# A minibinder interface on a Sneathiella Mov34/MPN/PAD-1 family protein

A binder at this site must cover nonpolar side chains on a helix and nearby loops while accommodating the arginines and glutamates among them. Burying a hydrocarbon surface is generally favorable, but burying a charge without a partner is costly. The target is a Mov34/MPN/PAD-1 family protein from Sneathiella, and the binder is a 63-residue minibinder. All structures here are predicted, and binding outcomes are computed from them rather than measured.

Target sequence: MIKLVLQDRDLAALADHAAACWPEEACALLVGQEGPGGERRVLRVEVSRNIAEDRTRFFEIDPGLRIRLERELRGQEHCIIGVWHSHPGGPAAPSDADARMVIERQFIWLISAVQDGKVVETNAFSPSPTYGFDPTTLTIITGD

Starting binder sequence: MLYVFKIGKEDDVEIYLYIHDGKLRVYYASDEKGLFYVELPANPDNLNEKIAKGIAMVIEKAR

Predicted complex (target, then binder):
């Protein structure tokens, strides 16, 4: 089972972004490193504009952010390891639309439920080898 | 979301495609000129033509 480690300050930054985007879906990329045994550690989060046409129901990461990060991280030990998005008024779990969007099967998906502009639950998922998602252990740490 | 493809590199210039929901973006990226794009409507029947046009447009824009 893959594990995701996230600092509490990064979770707070994502929550701030989700609040700012309410009632639209917010999104971000997760930058970090892959460890032995499938552990992934998030070193920073990069919030993105949501460029979807219907931002209340879907998210799309700004491709400019993706390109900028990949160029910046080229040759470094850190990389994009996952994606985060919020579900305004929905569960902290992937939707059918999320499952259809999976391309990078190595990305961990971090999903936050937002109620009244506030993140109330956050869970992590890994794309299944075939289709859909499996739960991923999420560990929140302080002060790394 | 994540249909960003690098399709070419010459010197420090890289070209990327983003294709989603009837839209094509062609990104031009370089250390010198930064990152910018053009956006064109596209569908499966005209995608190759639109890609070629988009590449020409970002190259001209970079001049």
């Amino acid at each position: 089972m893959i594990k995701l480690v996230l600092q509490d300050r990064d979770l707070a930054a994502l929550a701030d972004h989700a609040a700012a985007c309410w009632p639209e879906e917010a999104c971000a990329l997760l930058v970090g490193q892959e460890g032995p045994g499938g552990e992934r550690r998030v070193l920073r989060v990069e919030v993105s504009r949501n460029i979807a046409e219907d931002r209340t129901r879907f998210f799309e990461i700004d491709p400019g952010l993706r390109i900028r990060l990949e160029r910046e991280l080229r040759g470094q030990e850190h990389c994009i390891i996952g994606v985060w998005h919020s579900h305004p008024g929905g569960p902290a779990a992937p939707s059918d639309a999320d499952a259809r969007m999976v391309i990078e099967r190595q990305f961990i998906w971090l999903i936050s439920a937002v109620q009244d502009g506030k993140v109330v639950e956050t869970n992590a998922f890994s794309p299944s080898p075939t289709y859909g998602f499996d739960p991923t252990t999420l560990t929140i740490i302080t002060g790394d | 979301m994540l249909y960003v493809f690098k399709i070419g590199k010459e010197d420090d210039v890289e070209i990327y495609l983003y294709i989603h929901d009837g839209k094509l973006r062609v990104y031009y990226a370089s250390d010198e000129k930064g990152l910018f794009y053009v956006e064109l409507p596209a569908n499966p029947d005209n995608l190759n033509e639109k890609i070629a046009k988009g590449i020409a447009m970002v190259i001209e824009k970079a001049r």

In the starting model, the binder's sheet lies against the target helix bearing Pro63, Gly64, Ile67 and Arg71, while its N-terminal loop reaches toward target Met101 and Ile103. All mutations are in the binder, and each variant is built from and compared with the best design so far.

## The sheet and its flanking loops

The paired Asp12→Met and Asp21→Tyr substitutions sharply reduce predicted affinity. Binder Asp12 only grazes target Arg71, and Met12 finds no steady partner. Tyr21 packs against target Glu53, replacing a like-charge approach. Despite that apparent relief, the binder shifts, and its Leu2 and Tyr3 lose their packing on target Ile61, Phe107 and Ile103. Neither mutation can be blamed individually.

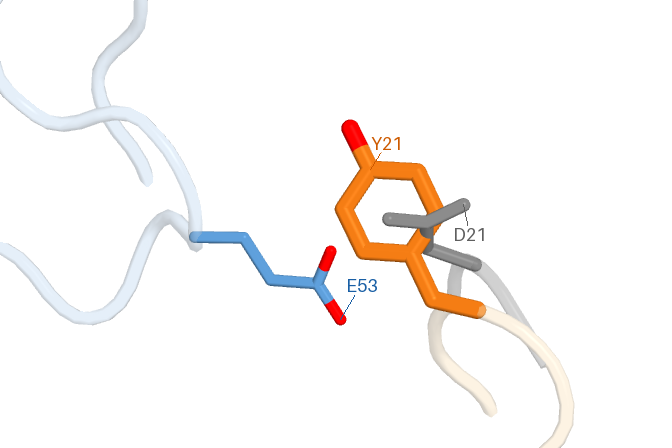
Asp21→Tyr beside target Glu53, with the old side chain gray, the new one orange and target residues blue. Only one of the repeated predictions is pictured each time, with dashes for its possible hydrogen bonds; the discussion ignores those that don't recur across predictions.

The predicted outcome of Tyr16→Glu with Tyr27→Pro is a large loss of binding. Binder Tyr16, on strand 2, packs on target Ile67 and hydrogen-bonds to Arg74. Binder Tyr27, on strand 3, covers target Pro63, Gly64 and Ile67. The variant cannot be placed reliably, plausibly because both rings are gone and proline disrupts strand hydrogen bonding.

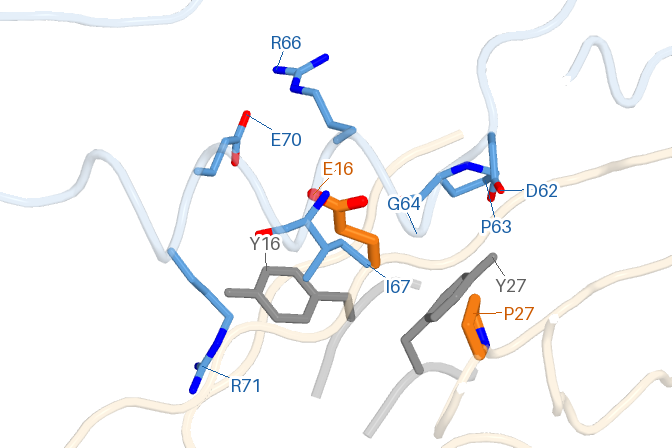
Tyr27→Pro and Tyr16→Glu, laid onto the earlier pose, near target Pro63, Gly64, Ile67 and Arg71.

Val4→Pro with Arg25→Met neither helps nor hurts modeled binding. Binder Pro4 covers the same target residues as valine, namely Pro63, Arg66 and Ile67, and position 25 on strand 3 stays marginal. Binder Tyr3 gains packing on target Arg66, while Leu2 leaves target Ile61 and Phe107. The pair is not retained.

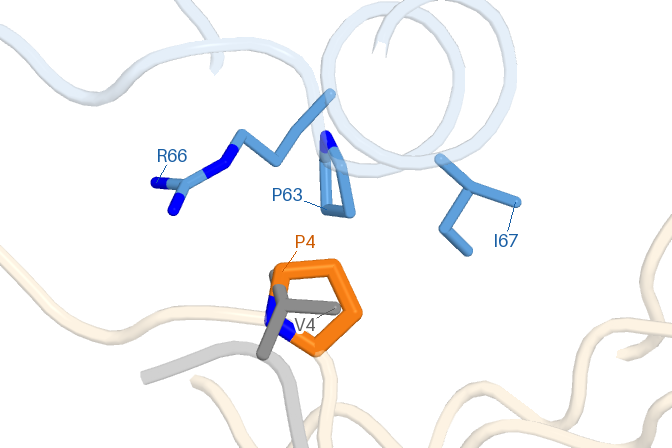
Val4→Pro against target Pro63, Arg66 and Ile67.

Relative to the best design so far, Tyr27→Met greatly weakens the predicted association. With this mutation alone, no dependable pose emerges. Glycine leaves a helix surface open to close approach, so a flat ring probably covers target Gly64 and its neighbors better than a flexible methionine can.

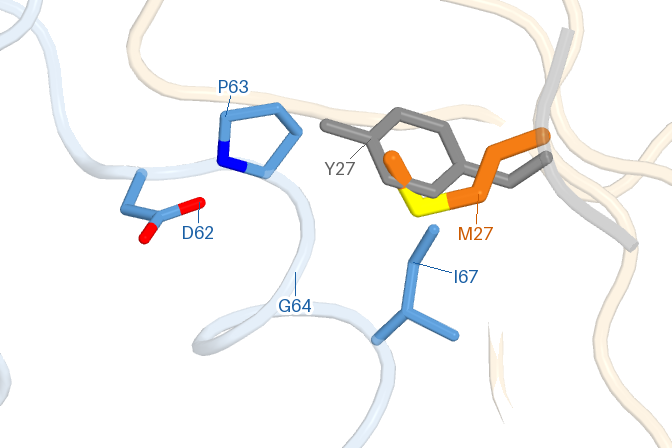
Tyr27→Met near target Asp62, Pro63, Gly64 and Ile67.

When Glu14→Ser and Leu35→Glu are modeled together, the complex is strongly destabilized. Binder Glu14, on strand 2, forms salt bridges with target Arg71 and Arg74, and Leu35, on strand 4, packs on target Gly64 and Ile67. The variant's position is uncertain. Either the lost charge pairing or a carboxylate facing a nonpolar patch could be responsible, and the starting design remains the best so far.

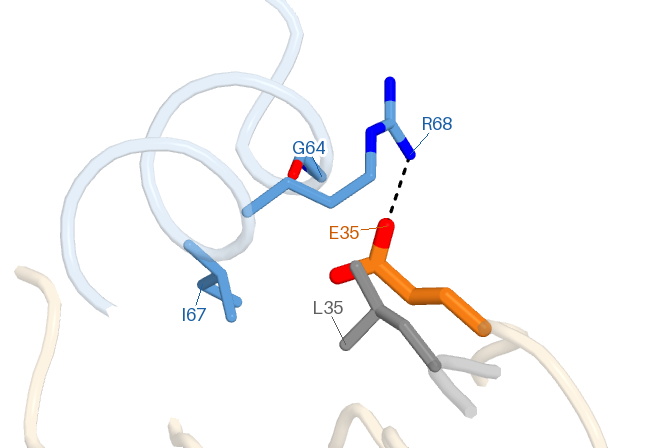
Leu35→Glu near target Gly64, Ile67 and Arg68.

## The N-terminal loop and adjoining strands

Leu2→Pro is a predicted gain for binding. Leucine packs on target Ile61 and Phe107, whereas proline contacts Ile61, Pro63 and Arg66 and makes a backbone hydrogen bond to Arg66. Binder Met1 gains packing on target Leu29 and Arg66, and binder Tyr3 on target Glu104, although Val4 leaves target Pro63. Proline restricts the backbone and may hold the loop in a shape that fits. This mutation is carried forward.

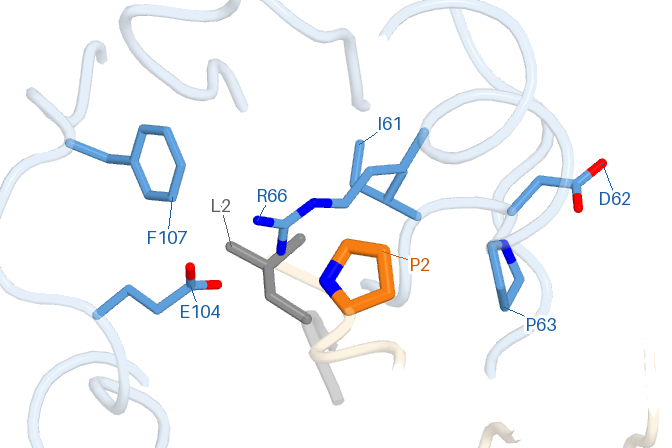
Leu2→Pro among target Ile61, Pro63, Arg66 and Phe107.

The Tyr3→Arg and Val4→Pro substitutions together enhance predicted affinity. Binder Arg3 trades tyrosine's packing on target Ile103 and Glu104 for a salt bridge to Glu104, and lies against target Arg66 despite their like charges. Binder Pro4 extends valine's contact with target Ile67 to Pro63 and Arg66. Binder Met1 leaves target Leu29, Arg66 and Phe107 for Ile61 and Val83, forming a backbone-to-backbone hydrogen bond with Met101. The gain cannot be apportioned, and both mutations are kept.

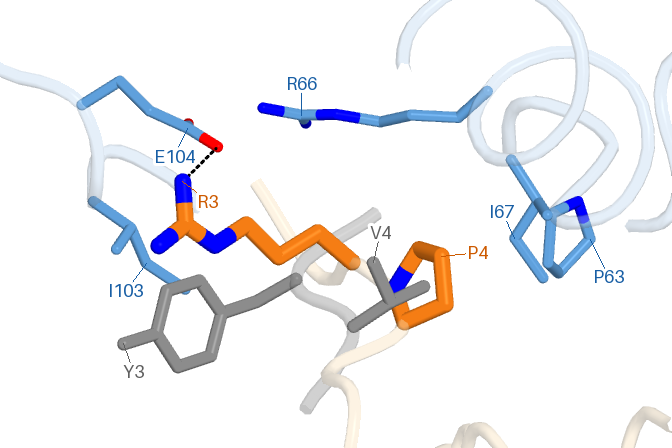
Tyr3→Arg and Val4→Pro with target Pro63, Arg66, Ile67 and Glu104.

The computed outcome of Phe5→Tyr with Tyr16→Trp is a gain in binding. On strand 1, Phe5 has no steady partner and Tyr5 only brushes target Ile103. Binder Trp16 gives up the hydrogen bond to target Arg74 but spans Ile67 and Glu70. Binder Asp12 now forms a salt bridge with target Arg71, on which binder Glu14 also packs. The broader indole ring is a plausible cause, though it is not tested alone. Both mutations enter the best design so far.

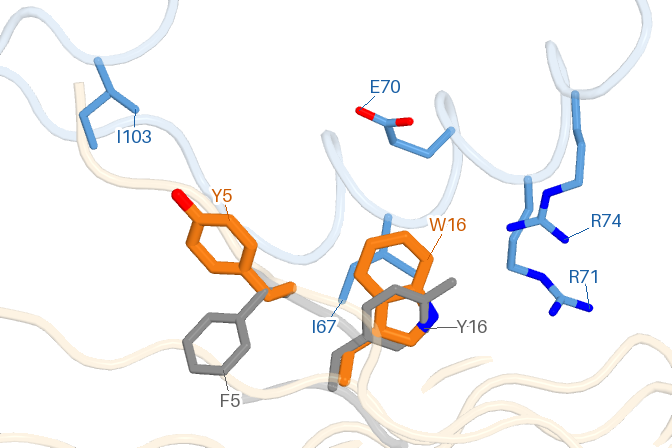
Tyr16→Trp and Phe5→Tyr with target Ile67, Glu70, Arg74 and Ile103.

Arg3→Ile hurts modeled binding. In the best design so far, binder Arg3 forms salt bridges with both target Glu70 and Glu104. Isoleucine packs on target Ile103 and Glu104 but cannot pair with a charge, and the distant bridge from binder Lys23 to target Glu60 also disappears. Charge pairing appears to be worth more here than nonpolar contact.

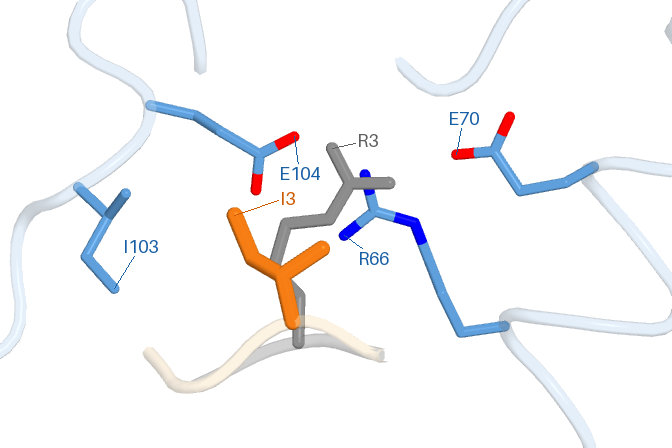
Arg3→Ile among target Arg66, Glu70, Ile103 and Glu104.

Relative to the best design so far, Arg3→Glu with Leu35→Ile weakens the predicted association. Binder Glu3 pairs with target Arg66 but sits near the like-charged Glu104. Binder Ile35 keeps leucine's contacts with target Ile67 and Arg68 but loses Gly64, and binder Lys23 again loses its bridge. Either mutation could contribute.

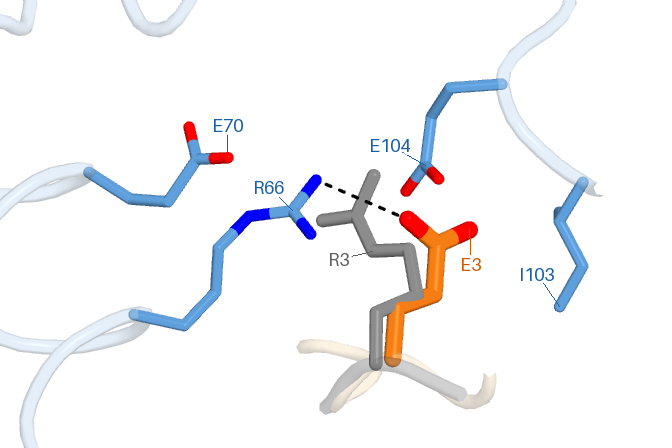
Arg3→Glu among target Arg66, Glu70, Ile103 and Glu104.

When Pro2→Ser and Glu14→Lys are modeled, the complex is severely destabilized. Binder Pro2, which by now rests on target Met101, gives way to a serine with no steady contact. Binder Lys14 abandons target Arg71 and Arg74 for a salt bridge with Glu70, and the binder adopts a different pose. The new ion pair apparently does not make up for what is lost.

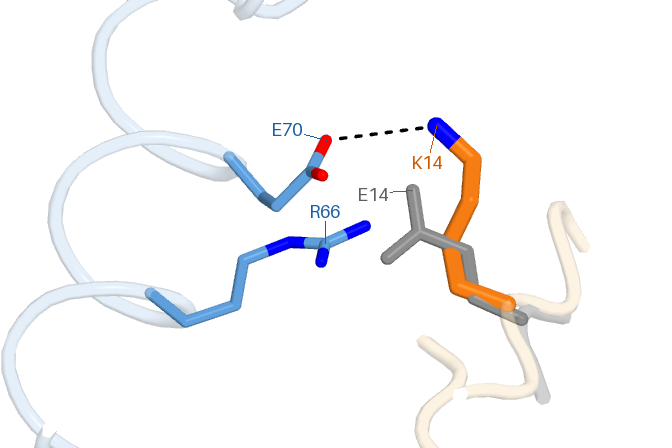
Glu14→Lys near target Arg66 and Glu70, with the old binder laid onto the new pose.

## The polar rim and the chain terminus

Lys23→Gln is predicted to be binding-neutral and is not retained. This strand 3 lysine forms a salt bridge with target Glu60, whereas glutamine makes no lasting contact. The bridge seems dispensable, perhaps because water competes well for charges at the rim.

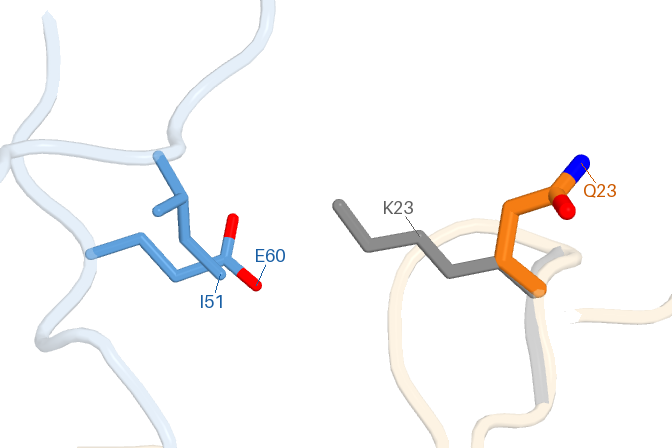
Lys23→Gln near target Ile51 and Glu60.

The Met1→Leu and Pro4→Phe substitutions greatly reduce predicted affinity. Binder Met1 packs on target Ile61, Val83 and Trp109 and hydrogen-bonds to the Met101 backbone, but Leu1 merely skims target Arg66, Ile103 and Glu104. Binder Phe4 keeps proline's partners, yet Arg3 loses contact with target Arg66 and Glu70. The larger ring or freer backbone at position 4 may displace the loop.

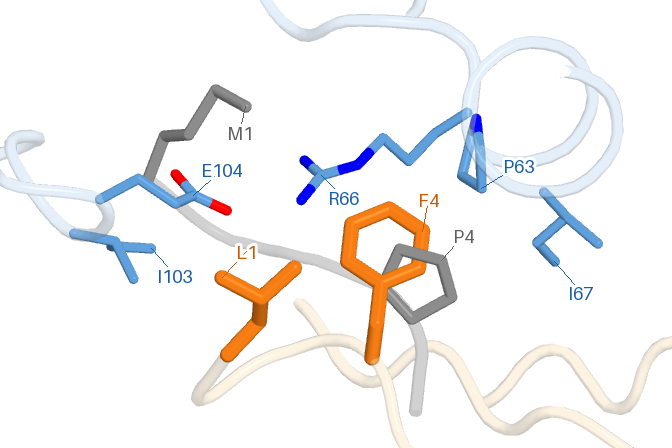
Met1→Leu and Pro4→Phe near target Pro63, Arg66, Ile67 and Ile103, with the old binder laid onto the new pose.

The predicted outcome of Glu14→Lys alone is a large loss of binding. The salt bridges to target Arg71 and Arg74 vanish, lysine packs on target Glu70, and the pose changes. This charge reversal is therefore damaging even with binder Pro2 intact, probably because it sets a positive group against the arginines.

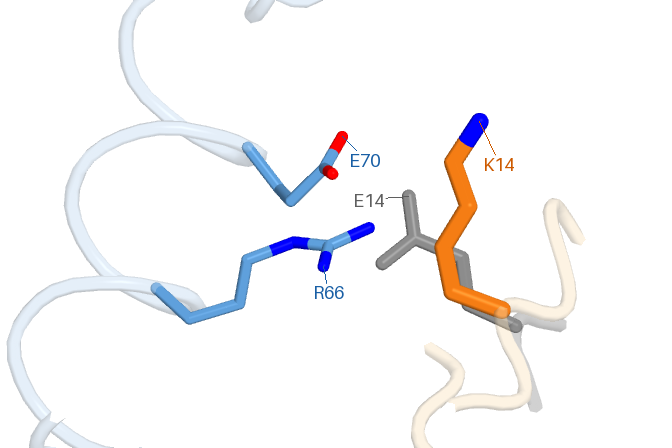
Glu14→Lys near target Arg66 and Glu70, with the old binder superposed on the new pose.

Met1→Leu with His20→Arg neither helps nor hurts computed binding and is set aside. Here binder Leu1 packs on target Phe59, Val83 and Trp109, keeps the Met101 backbone bond and adds a backbone hydrogen bond to Glu104. On strand 2, Arg20 adds a salt bridge to histidine's packing on target Glu60, while binder Lys23 loses its bridge to Glu60 and Arg3 its bridge to Glu104. Leucine can thus occupy the terminal site, which suggests that Phe4 contributes to the earlier loss.

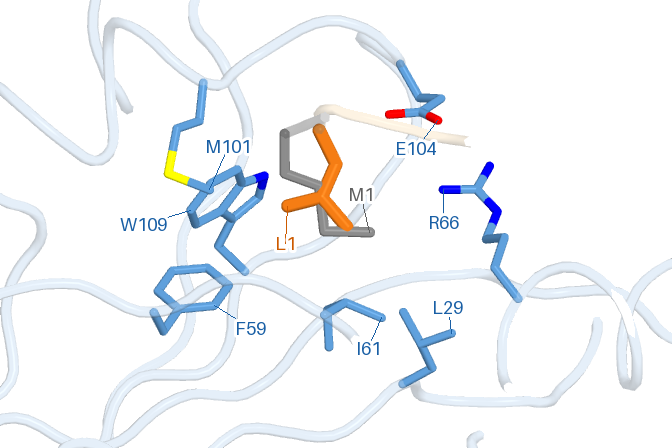
Met1→Leu among target Phe59, Ile61, Met101 and Trp109.

Relative to the best design so far, Lys23→Glu with Arg25→Lys does not appreciably alter the predicted association. Binder Glu23 has no steady partner in place of the bridge to target Glu60. Binder Arg25 only skirts target Ile51, Asp62 and Pro63, and lysine just reaches Ile51. This edge again appears permissive, and neither mutation is kept.

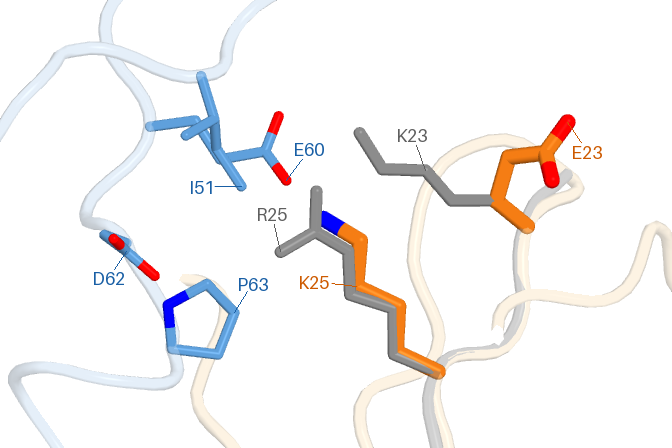
Arg25→Lys and Lys23→Glu near target Ile51, Glu60, Asp62 and Pro63.

When Arg3→Gln and Ala29→Asn are modeled, the complex is strongly destabilized. Binder Gln3 hydrogen-bonds to target Arg66 but lacks arginine's salt bridges. On strand 3, Ala29 packs on target Arg71, whereas Asn29 contacts Ile67. Binder Glu14 loses its packing on target Arg71 and nears the like-charged Glu70, although binder Arg25 gains a bridge to target Asp62. Lost charge pairing and crowding at position 29 may both contribute.

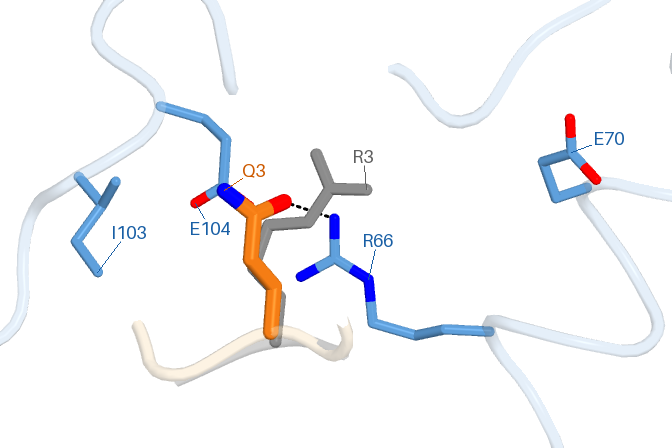
Arg3→Gln among target Arg66, Glu70, Ile103 and Glu104.

Glu14→Asp with Tyr18→Phe is a predicted loss for binding. The shorter Asp14 keeps the bridges to target Arg71 and Arg74 but not the packing on Arg71. On strand 2, Phe18 packs on target Ile51 and Pro63 but lacks tyrosine's hydrogen bond to Glu60, which binder His20 now supplies. Binder Arg3, Lys23 and Tyr27 lose contact with target Glu70, Glu60 and Gly64, respectively. Side-chain reach, the hydroxyl or both may matter.

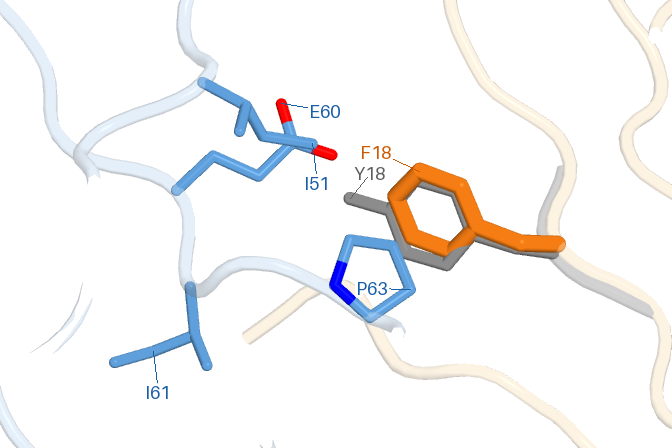
Tyr18→Phe near target Ile51, Glu60, Ile61 and Pro63.

## What the target asks of a binder

The best design overall carries Leu2→Pro, Tyr3→Arg, Val4→Pro, Phe5→Tyr and Tyr16→Trp. Its interface is modeled with confidence, and its predicted binding is far better than that of the starting design.

Final binder sequence: MPRPYKIGKEDDVEIWLYIHDGKLRVYYASDEKGLFYVELPANPDNLNEKIAKGIAMVIEKAR

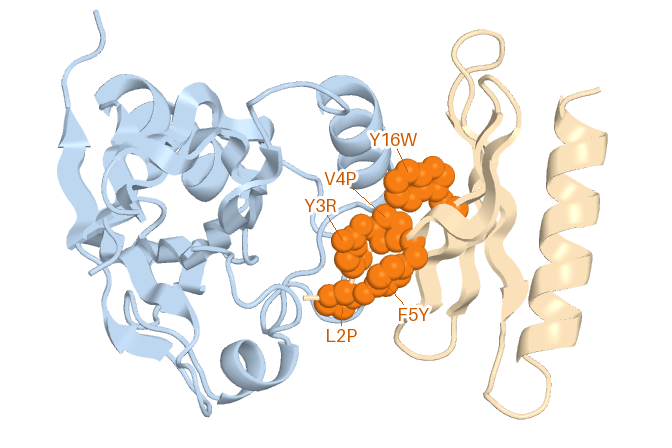
The final complex, with the target pale blue, the binder pale orange and side chains that differ from the start shown as orange spheres.

The predictions favor aromatic and aliphatic cover for the target helix around Pro63, Gly64 and Ile67, supplied by binder Tyr27, Trp16, Tyr18 and Leu35. They also favor matched charges, with binder Glu14 facing target Arg71 and Arg74, and binder Arg3 reaching target Glu70 and Glu104. Single mutations support Tyr27, Glu14 and Arg3, while the case for the others rests on paired changes.

At the N terminus, the models favor proline at position 2, a compact residue such as proline at 4, and a nonpolar first residue against target Val83 and Trp109. Binder positions 23 and 25 appear tolerant. The clearest changes to avoid are a positive charge at 14, loss of the ring at 27 and loss of the positive charge at 3. Phenylalanine at 4, asparagine at 29 and glutamate at 35 are also suspect, though none is tested alone.